# Substitutions in a nanobody designed against ribosomal protein bS20

The target was small ribosomal subunit protein bS20 from the Terrabacteria group.

Target sequence: MANIKSQKKRNITNAKAHERNKAVRSEMKQRTKTALNSGDEADVQAAIKRIDTAAQKGIIHKNAAARKKSRLMKQVNAAS

Starting nanobody, numbered sequentially: EVQLVESGGGVVQPGGSLRLSCAASGFSVRGAWMYWYRQAAGIERELIASISLSGNTNYVDSVKGRFTISRDNSENTMYLQMNSLRAEDTGLYYCTATVYYISSGRARFEDYWGQGTLVTVSS

Structure prediction before any mutation:
């Protein structure tokens, strides 16, 4: 068991990352649904913020975040 | 460049009607959240009507049933139809828009204001 401290730190970091990532994905899904249902500026901005947060934390790629934002705006516009 | 130009204000008798126009340039009204504000002398500017990207409309209680916000995407213009006008509706009316932009994968929201059009309701 060489590097017990390194393995323990890595295990704690991985578990914390999994919980954080799950929460971020859940918030992103919830805010996106709310924005599509309402079309309101505040709700759309909240969804955009969560998509940007996911990209900033490396949970989704920058290119995927850009596509998600573009699709959200198209879907919100099309509902009119 | 972005511009919002209001028109249609004027003097009208109580019970009368006016239709305000907000001609937009530099962006599509289809791509914006749009709002009407009014400001009477000596009081703060108040939001009175809104239309969302999806076309949902909202009104403050004092104008519900009398005012109708709409937009015409082919004319790139927002409207405020004002019926059953009252003296307390007198004021300077502003149209506003929040426009969404994507640049380099980043989202930006920009607010724009017109210069206002004066509505006077007097007998």
């Amino acid at each position: 068991m060489a590097n017990i401290k390194s393995q323990k730190k890595r295990n704690i970091t991985n578990a914390k990352a999994h919980e954080r990532n799950k929460a971020v994905r859940s918030e992103m899904k919830q805010r996106t649904k709310t924005a599509l249902n309402s079309g309101d500026e505040a709700d759309v901005q909240a969804a955009i913020k969560r998509i940007d947060t996911a990209a900033q934390k490396g949970i989704i790629h920058k290119n995927a975040a850009a596509r998600k934002k573009s699709r959200l705006m198209k879907q919100v516009n099309a509902a009119s | 460049e972005v511009q919002l130009v209001e028109s249609g204000g004027g003097v009208v008798q109580p019970g009368g009607s006016l239709r305000l126009s907000c001609a937009a340039s530099g962006f599509s009204v289809r791509g914006a959240w749009m709002y009407w504000y009014r400001q009477a002398a000596g009081i703060e500017r108040e939001l009175i009507a809104s239309i969302s990207l999806s076309g949902n409309t909202n009104y403050v209680d004092s104008v519900k049933g009398r005012f109708t916000i709409s937009r015409d995407n082919s004319e790139n213009t927002m409207y405020l139809q004002m019926n059953s006008l009252r003296a307390e509706d007198t004021g300077l009316y502003y149209c506003t828009a929040t426009v969404y932009y994507i640049s380099s994968g980043r989202a930006r929201f920009e607010d724009y204001w017109g210069q206002g059009t004066l509505v006077t309701v007097s007998s």

All structures and changes in binding described here were computed rather than measured.

## Round 1: T98Y/Y100F/F109Y

Modelled with the target, the T98Y/Y100F/F109Y variant appeared to bind far more weakly than the starting design, which remained the incumbent. In the original CDR3, Thr98 lay against target Glu41, Tyr100 against Ile48 and Met73, and Phe109 against Gln45 and Ile48. The variant could not be placed reliably, so crowding by the larger Tyr98 was only one possible cause.

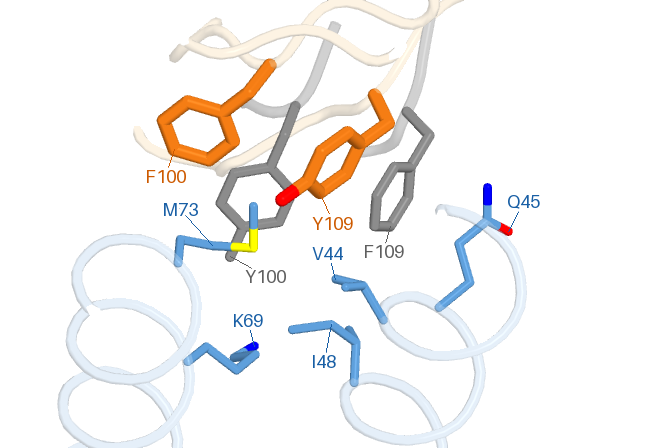
Y100F/F109Y overlaid on the incumbent's pose, with old side chains gray, new ones orange, and target residues including Gln45, Ile48 and Met73 blue. Only one of the repeated predictions is pictured each time, with dashes for its possible hydrogen bonds; the text follows the consensus of the predictions, so the two can differ.

## Round 2: W33Y/F109Q

Predicted binding worsened sharply with W33Y/F109Q. Trp33 in CDR1 had hydrogen-bonded to the backbone of target Gly39 and covered Asp40, Glu41 and Val44. No dependable complex emerged, but a smaller ring at 33 and a polar amide at 109 would both offer less nonpolar surface.

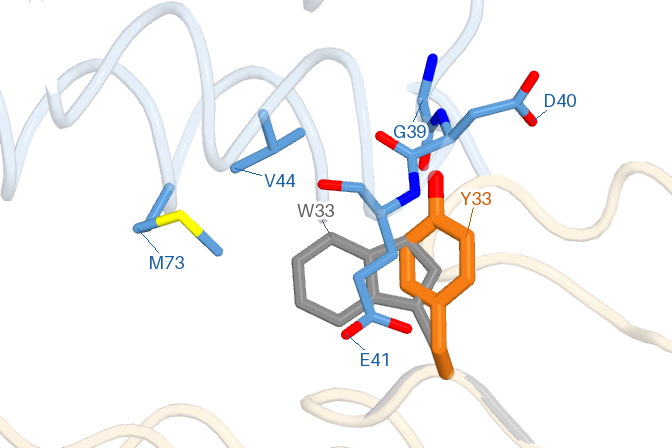
W33Y overlaid on the incumbent's pose near target Gly39, Asp40, Glu41 and Val44.

## Round 3: S54Q/F109Q

The computed affinity of S54Q/F109Q trailed far behind the incumbent's. Ser54 in CDR2 had hydrogen-bonded to the backbone of target Ser38. The variant lengthened that side chain and again removed the Phe109 ring, but its binding geometry was too uncertain to explain the loss.

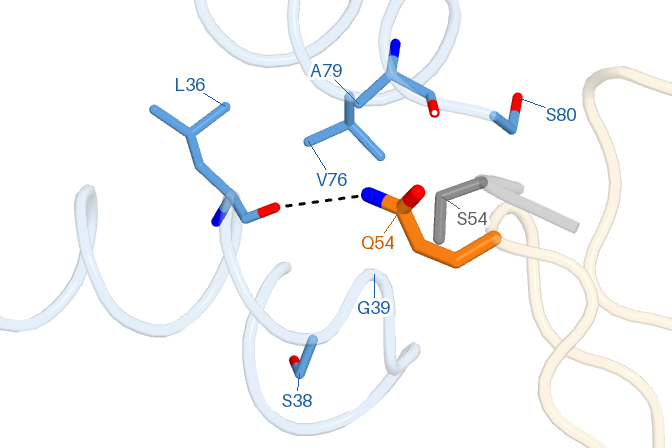
S54Q near target Leu36, Ser38 and Gly39.

## Round 4: W33F/S52A

For W33F/S52A, the predicted verdict was impaired binding. Phenylalanine lacked the indole NH that Trp33 could offer target Gly39, and alanine removed the hydroxyl of CDR2 Ser52, a neighbour of target Asp40. The new contacts could not be assigned.

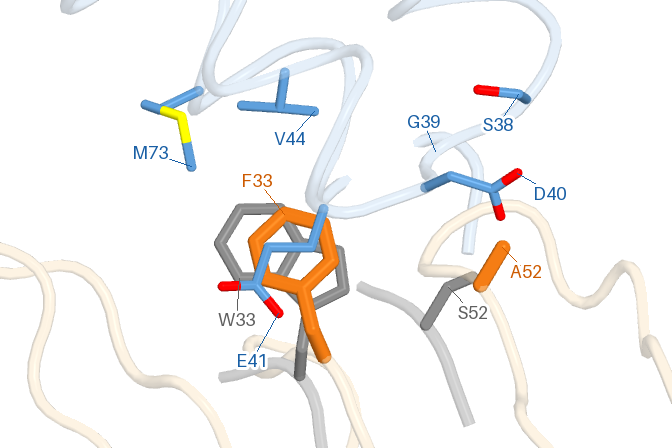
W33F/S52A near target Gly39, Asp40 and Glu41.

## Round 5: Y100D/A107G

The modelled Y100D/A107G variant seemed a much weaker binder and had no trustworthy orientation. Ala107 in CDR3 had only grazed target Ile48 and Lys69. Glycine may have loosened the loop, while Asp100 would have brought a charge toward the target's nonpolar Ile48 and Met73.

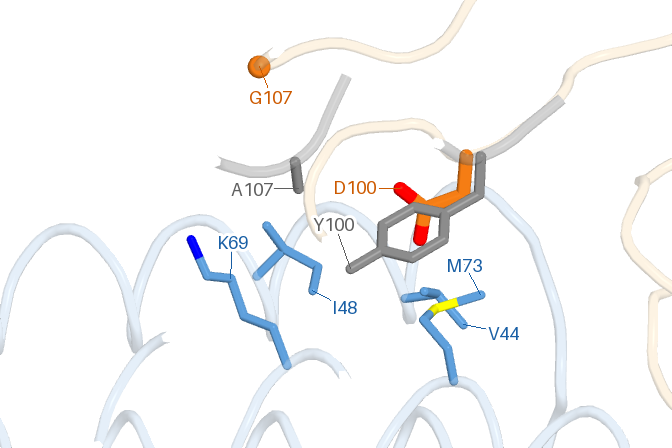
Y100D/A107G overlaid on the incumbent's pose near target Ile48, Lys69 and Met73.

## Round 6: W33N/S54L

Binding was predicted to deteriorate greatly with W33N/S54L. Asparagine could hardly span the surface covered by Trp33, and the leucine side chain could not hydrogen-bond to target Ser38. Both explanations remained conjectural without a reliable structure.

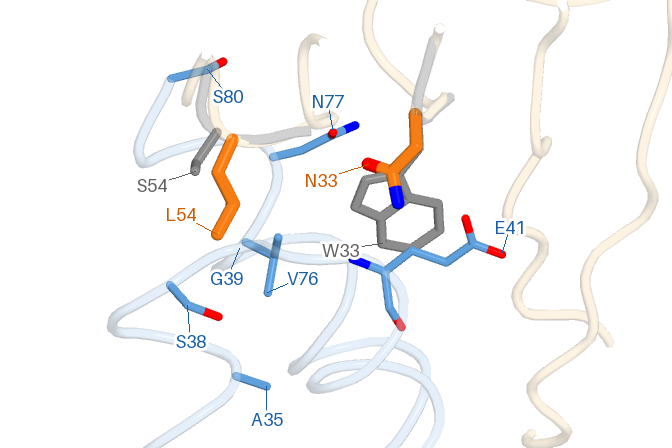
W33N/S54L overlaid on the incumbent's pose near target Ser38, Gly39 and Glu41.

## Round 7: Y35F/G55A

The expected affinity of Y35F/G55A fell far short of the incumbent's. Phenylalanine lacked the hydroxyl through which CDR1 Tyr35 had bonded to target Glu41. Alanine may also have strained CDR2 at Gly55, which had lightly brushed target Ser80. The variant's placement was unresolved.

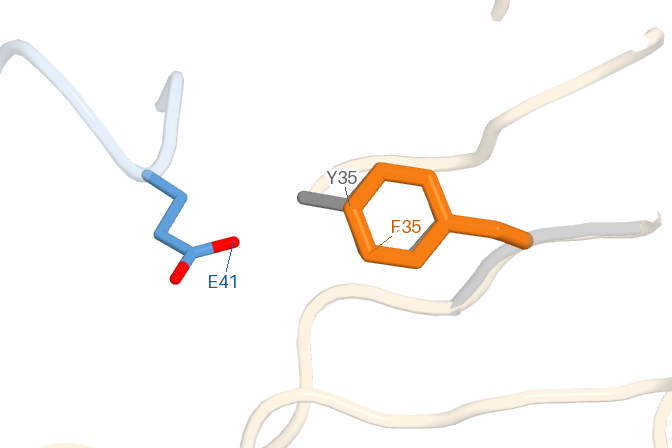
Y35F overlaid on the incumbent's pose near target Glu41.

## Round 8: W33N/S54Y

The computed verdict on W33N/S54Y was severely impaired binding. The variant gave up the indole beside target Gly39 and put a bulky ring where Ser54 had met target Ser38. No credible arrangement showed which change mattered, and the starting design remained the incumbent.

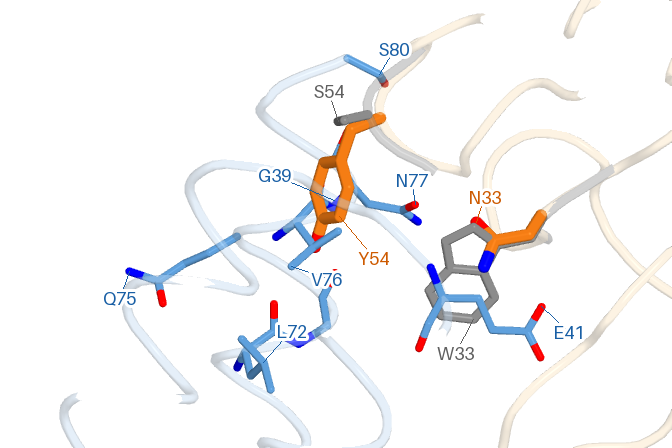
W33N/S54Y overlaid on the incumbent's pose near target Gly39, Glu41 and Val76.

## Round 9: S52T/S54Y/F109K

In its modelled complex, S52T/S54Y/F109K appeared a stronger binder and became the incumbent. Thr52, larger by a methyl group, kept contact with target Asp40 and added Gly39. Tyr54 exchanged the hydrogen bond to target Ser38 for one to the Leu36 backbone, and spread across Leu36, Ser38, Gly39, Val76, Ala79 and Ser80. Lys109 traded aromatic packing for a salt bridge with target Glu41. Elsewhere, binder Tyr100 and Ile102 gained contacts with target Glu41 and Met73, respectively.

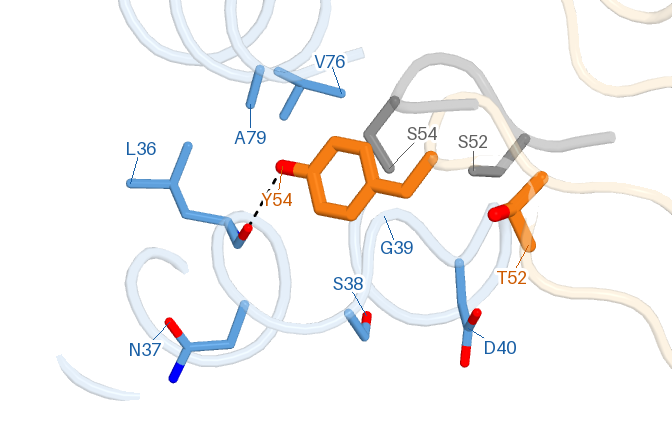
S52T/S54Y near target Leu36, Gly39, Asp40 and Val76.

## Round 10: Y54S/K109F

Predicted binding held roughly level with Y54S/K109F, and the incumbent was retained. Ser54 touched only target Ala79 and Ser80, while Phe109 replaced the salt bridge with packing against target Val44, Gln45 and Ile48. Because this variant differed from the start only by S52T, that substitution appeared sufficient for the preceding gain, perhaps through a closer fit at target Gly39.

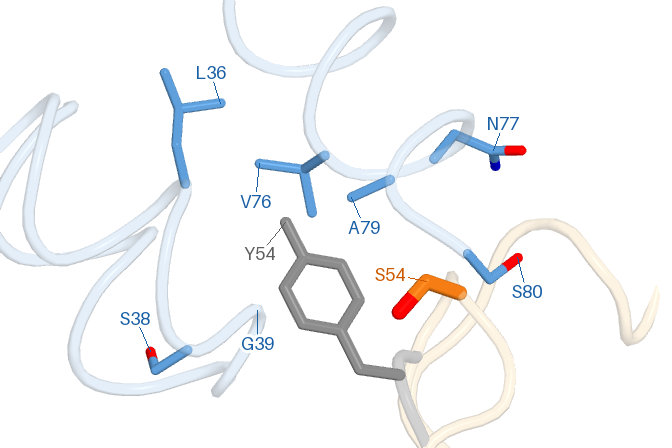
Y54S near target Leu36, Ala79 and Ser80.

## Round 11: W33F/L53I

The affinity computed for W33F/L53I trailed the incumbent's. Phe33 stayed against target Asp40, Glu41 and Val44, but lost the Gly39 hydrogen bond and exchanged Met73 for Val76. In CDR2, Ile53 preserved leucine's contact with target Val76 and formed a backbone hydrogen bond with Gly39, which apparently did not compensate. Binder Asn56 also lost its bond to target Ser38.

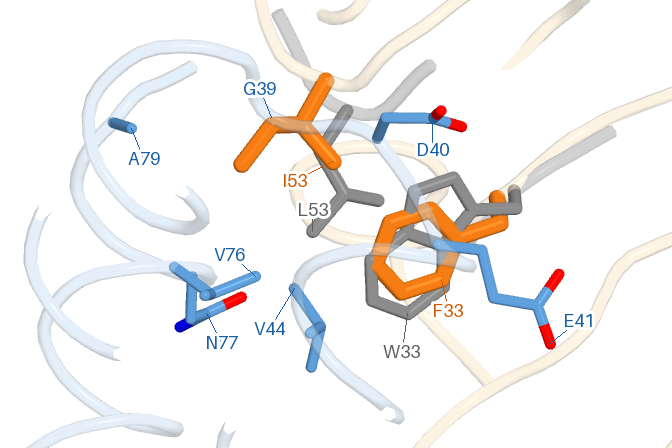
W33F/L53I near target Gly39, Val44 and Val76.

## Round 12: A107V/K109F

For A107V/K109F, the predicted verdict was greatly improved binding, and it became the incumbent. Whereas Ala107 had rested only on target Ile48, Val107 also reached Lys69 and Met73, plausibly filling a nonpolar space between the helices. Phe109 gave up the lysine's salt bridge to lie against target Val44, Gln45 and Ile48, and binder Thr98 gained a hydrogen bond to target Glu41. Restoring Phe109 had brought no gain in round 10, hinting at a role for valine, but that variant had also lacked Tyr54.

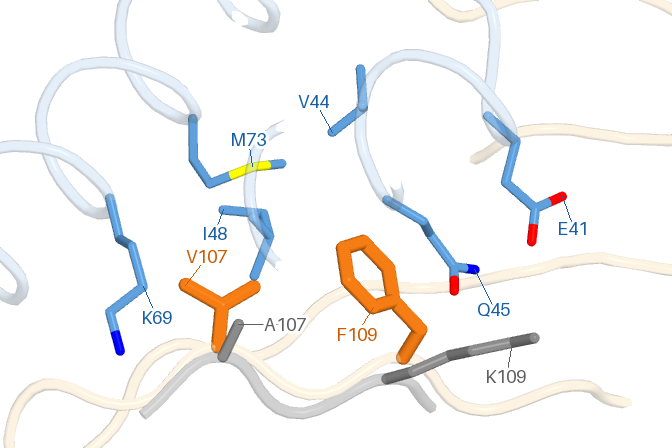
A107V/K109F near target Val44, Ile48, Lys69 and Met73.

## Round 13: W33F/L53I/Y54N

Modelled against the target, W33F/L53I/Y54N looked a far weaker binder. Phe33 again lacked the hydrogen bond to target Gly39, although Ile53 gained contact there. Asn54 merely skimmed the surface and lost tyrosine's bond to target Leu36. Losing two bonds to the target backbone may have contributed.

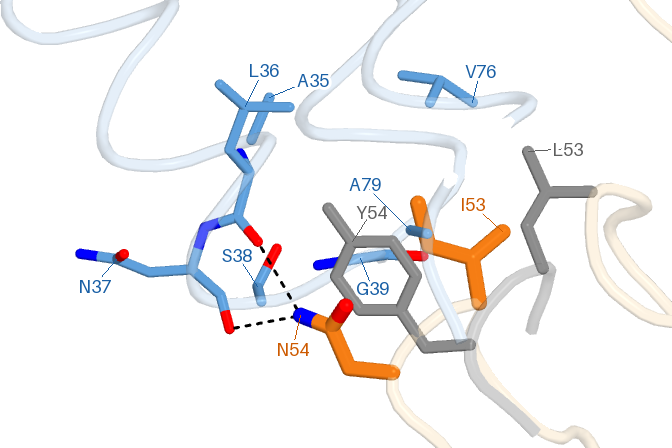
L53I/Y54N near target Leu36, Gly39 and Val76.

## Round 14: W33F/T98H

Computed binding declined steeply with W33F/T98H. Like threonine, His98 packed against and hydrogen-bonded to target Glu41. However, Phe33 made no bond to target Gly39, and binder Thr52, Tyr54 and Phe109 lost contact with target Gly39, Val76 and Val44, respectively. New contacts elsewhere apparently did not offset these losses.

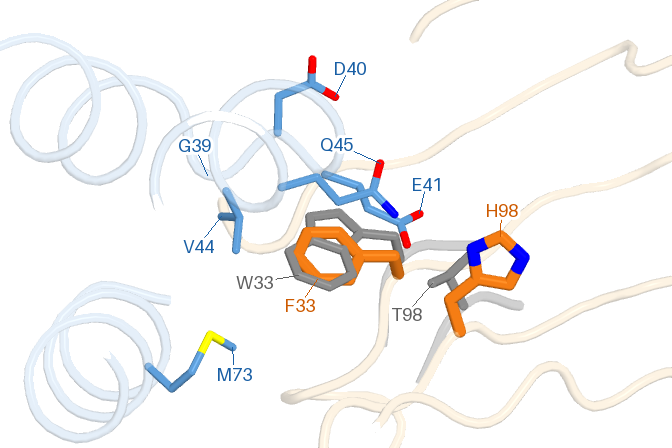
W33F/T98H near target Gly39, Glu41 and Val44.

## Round 15: W33F/T98K

The predicted affinity of W33F/T98K lay far below the incumbent's. Lys98 formed a salt bridge with target Glu41, and binder Asp111 no longer sat close to that like charge. These seemingly favorable changes may have been outweighed by the lost bond from binder position 33 to target Gly39 and the separation of Phe109 from target Val44.

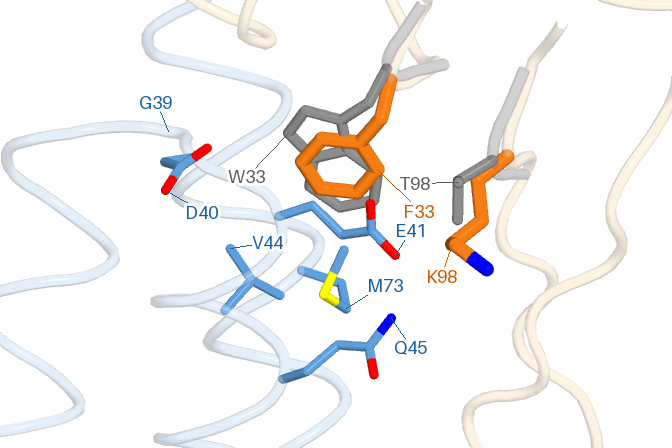
W33F/T98K near target Gly39, Glu41 and Val44.

## Round 16: R30K/Y54L/Y100A

The modelled verdict on R30K/Y54L/Y100A was heavily impaired binding. Arg30 in CDR1 had made only marginal contact with target Ser80, and lysine preserved its charge. Leu54 lacked tyrosine's hydroxyl, and Ala100 removed the ring resting on target Met73. With the complex poorly defined, the cause remained open.

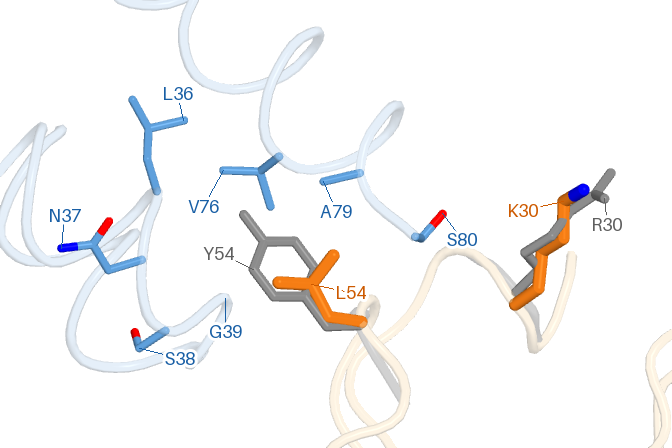
R30K/Y54L overlaid on the incumbent's pose near target Leu36, Val76 and Ser80.

## Round 17: Y54S/N56R

The Y54S/N56R variant seemed a stronger binder when modelled with the target, and it became the incumbent. Ser54 kept only the contact with target Ala79. Whereas CDR2 Asn56 had scarcely reached target Ser38, Arg56 hydrogen-bonded to the backbones of both Asn37 and Ser38. Its long, cationic side chain may have suited exposed carbonyls at this helix end, although it was not tested alone. Binder Leu53 gained contact with target Asn77, while Thr52 parted from target Asp40.

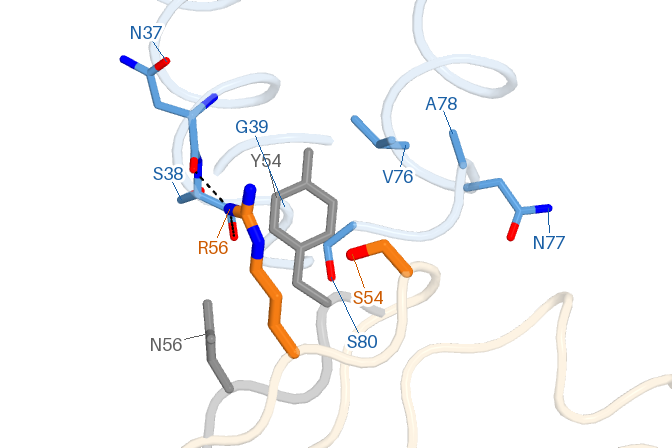
Y54S/N56R near target Asn37, Ser38 and Gly39.

## Final design: S52T/N56R/A107V

The best design came from round 17 and was predicted to bind far more strongly than the start, with a confidently modelled interface. It carried S52T/N56R/A107V, with positions 54 and 109 back at their original residues.

Final sequence: EVQLVESGGGVVQPGGSLRLSCAASGFSVRGAWMYWYRQAAGIERELIASITLSGRTNYVDSVKGRFTISRDNSENTMYLQMNSLRAEDTGLYYCTATVYYISSGRVRFEDYWGQGTLVTVSS

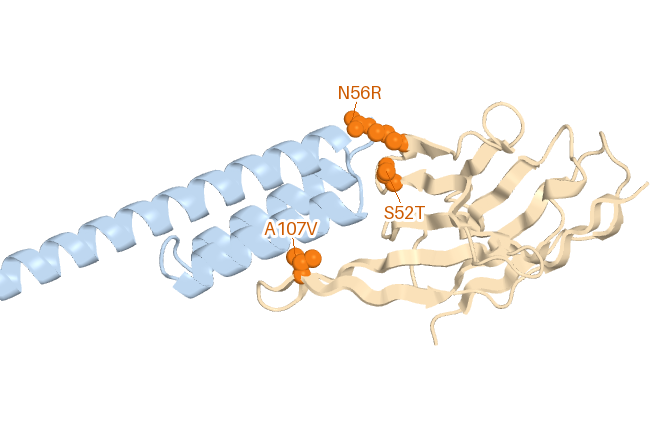
The final complex, with the target pale blue, the binder pale orange, and side chains differing from the start as orange spheres.

Around target residues 37–41, the predictions favored close packing and hydrogen-bond donors. Binder Trp33 and Arg56 bonded to backbone, Tyr35 and Thr98 bonded to target Glu41, and the branched Thr52 fitted against target Gly39. Across the helical face bearing target Ile48 and Met73, they favored aromatic residues at binder positions 100 and 109 and branched aliphatic ones at 102 and 107. Binder Leu53 covered target Val76, and position 54 accommodated serine or tyrosine.

The predictions disfavored every variant that replaced binder Trp33, Tyr35, Thr98 or Tyr100, although none of these was changed alone. They also argued against giving up established packing or backbone hydrogen bonds merely to gain a salt bridge with target Glu41.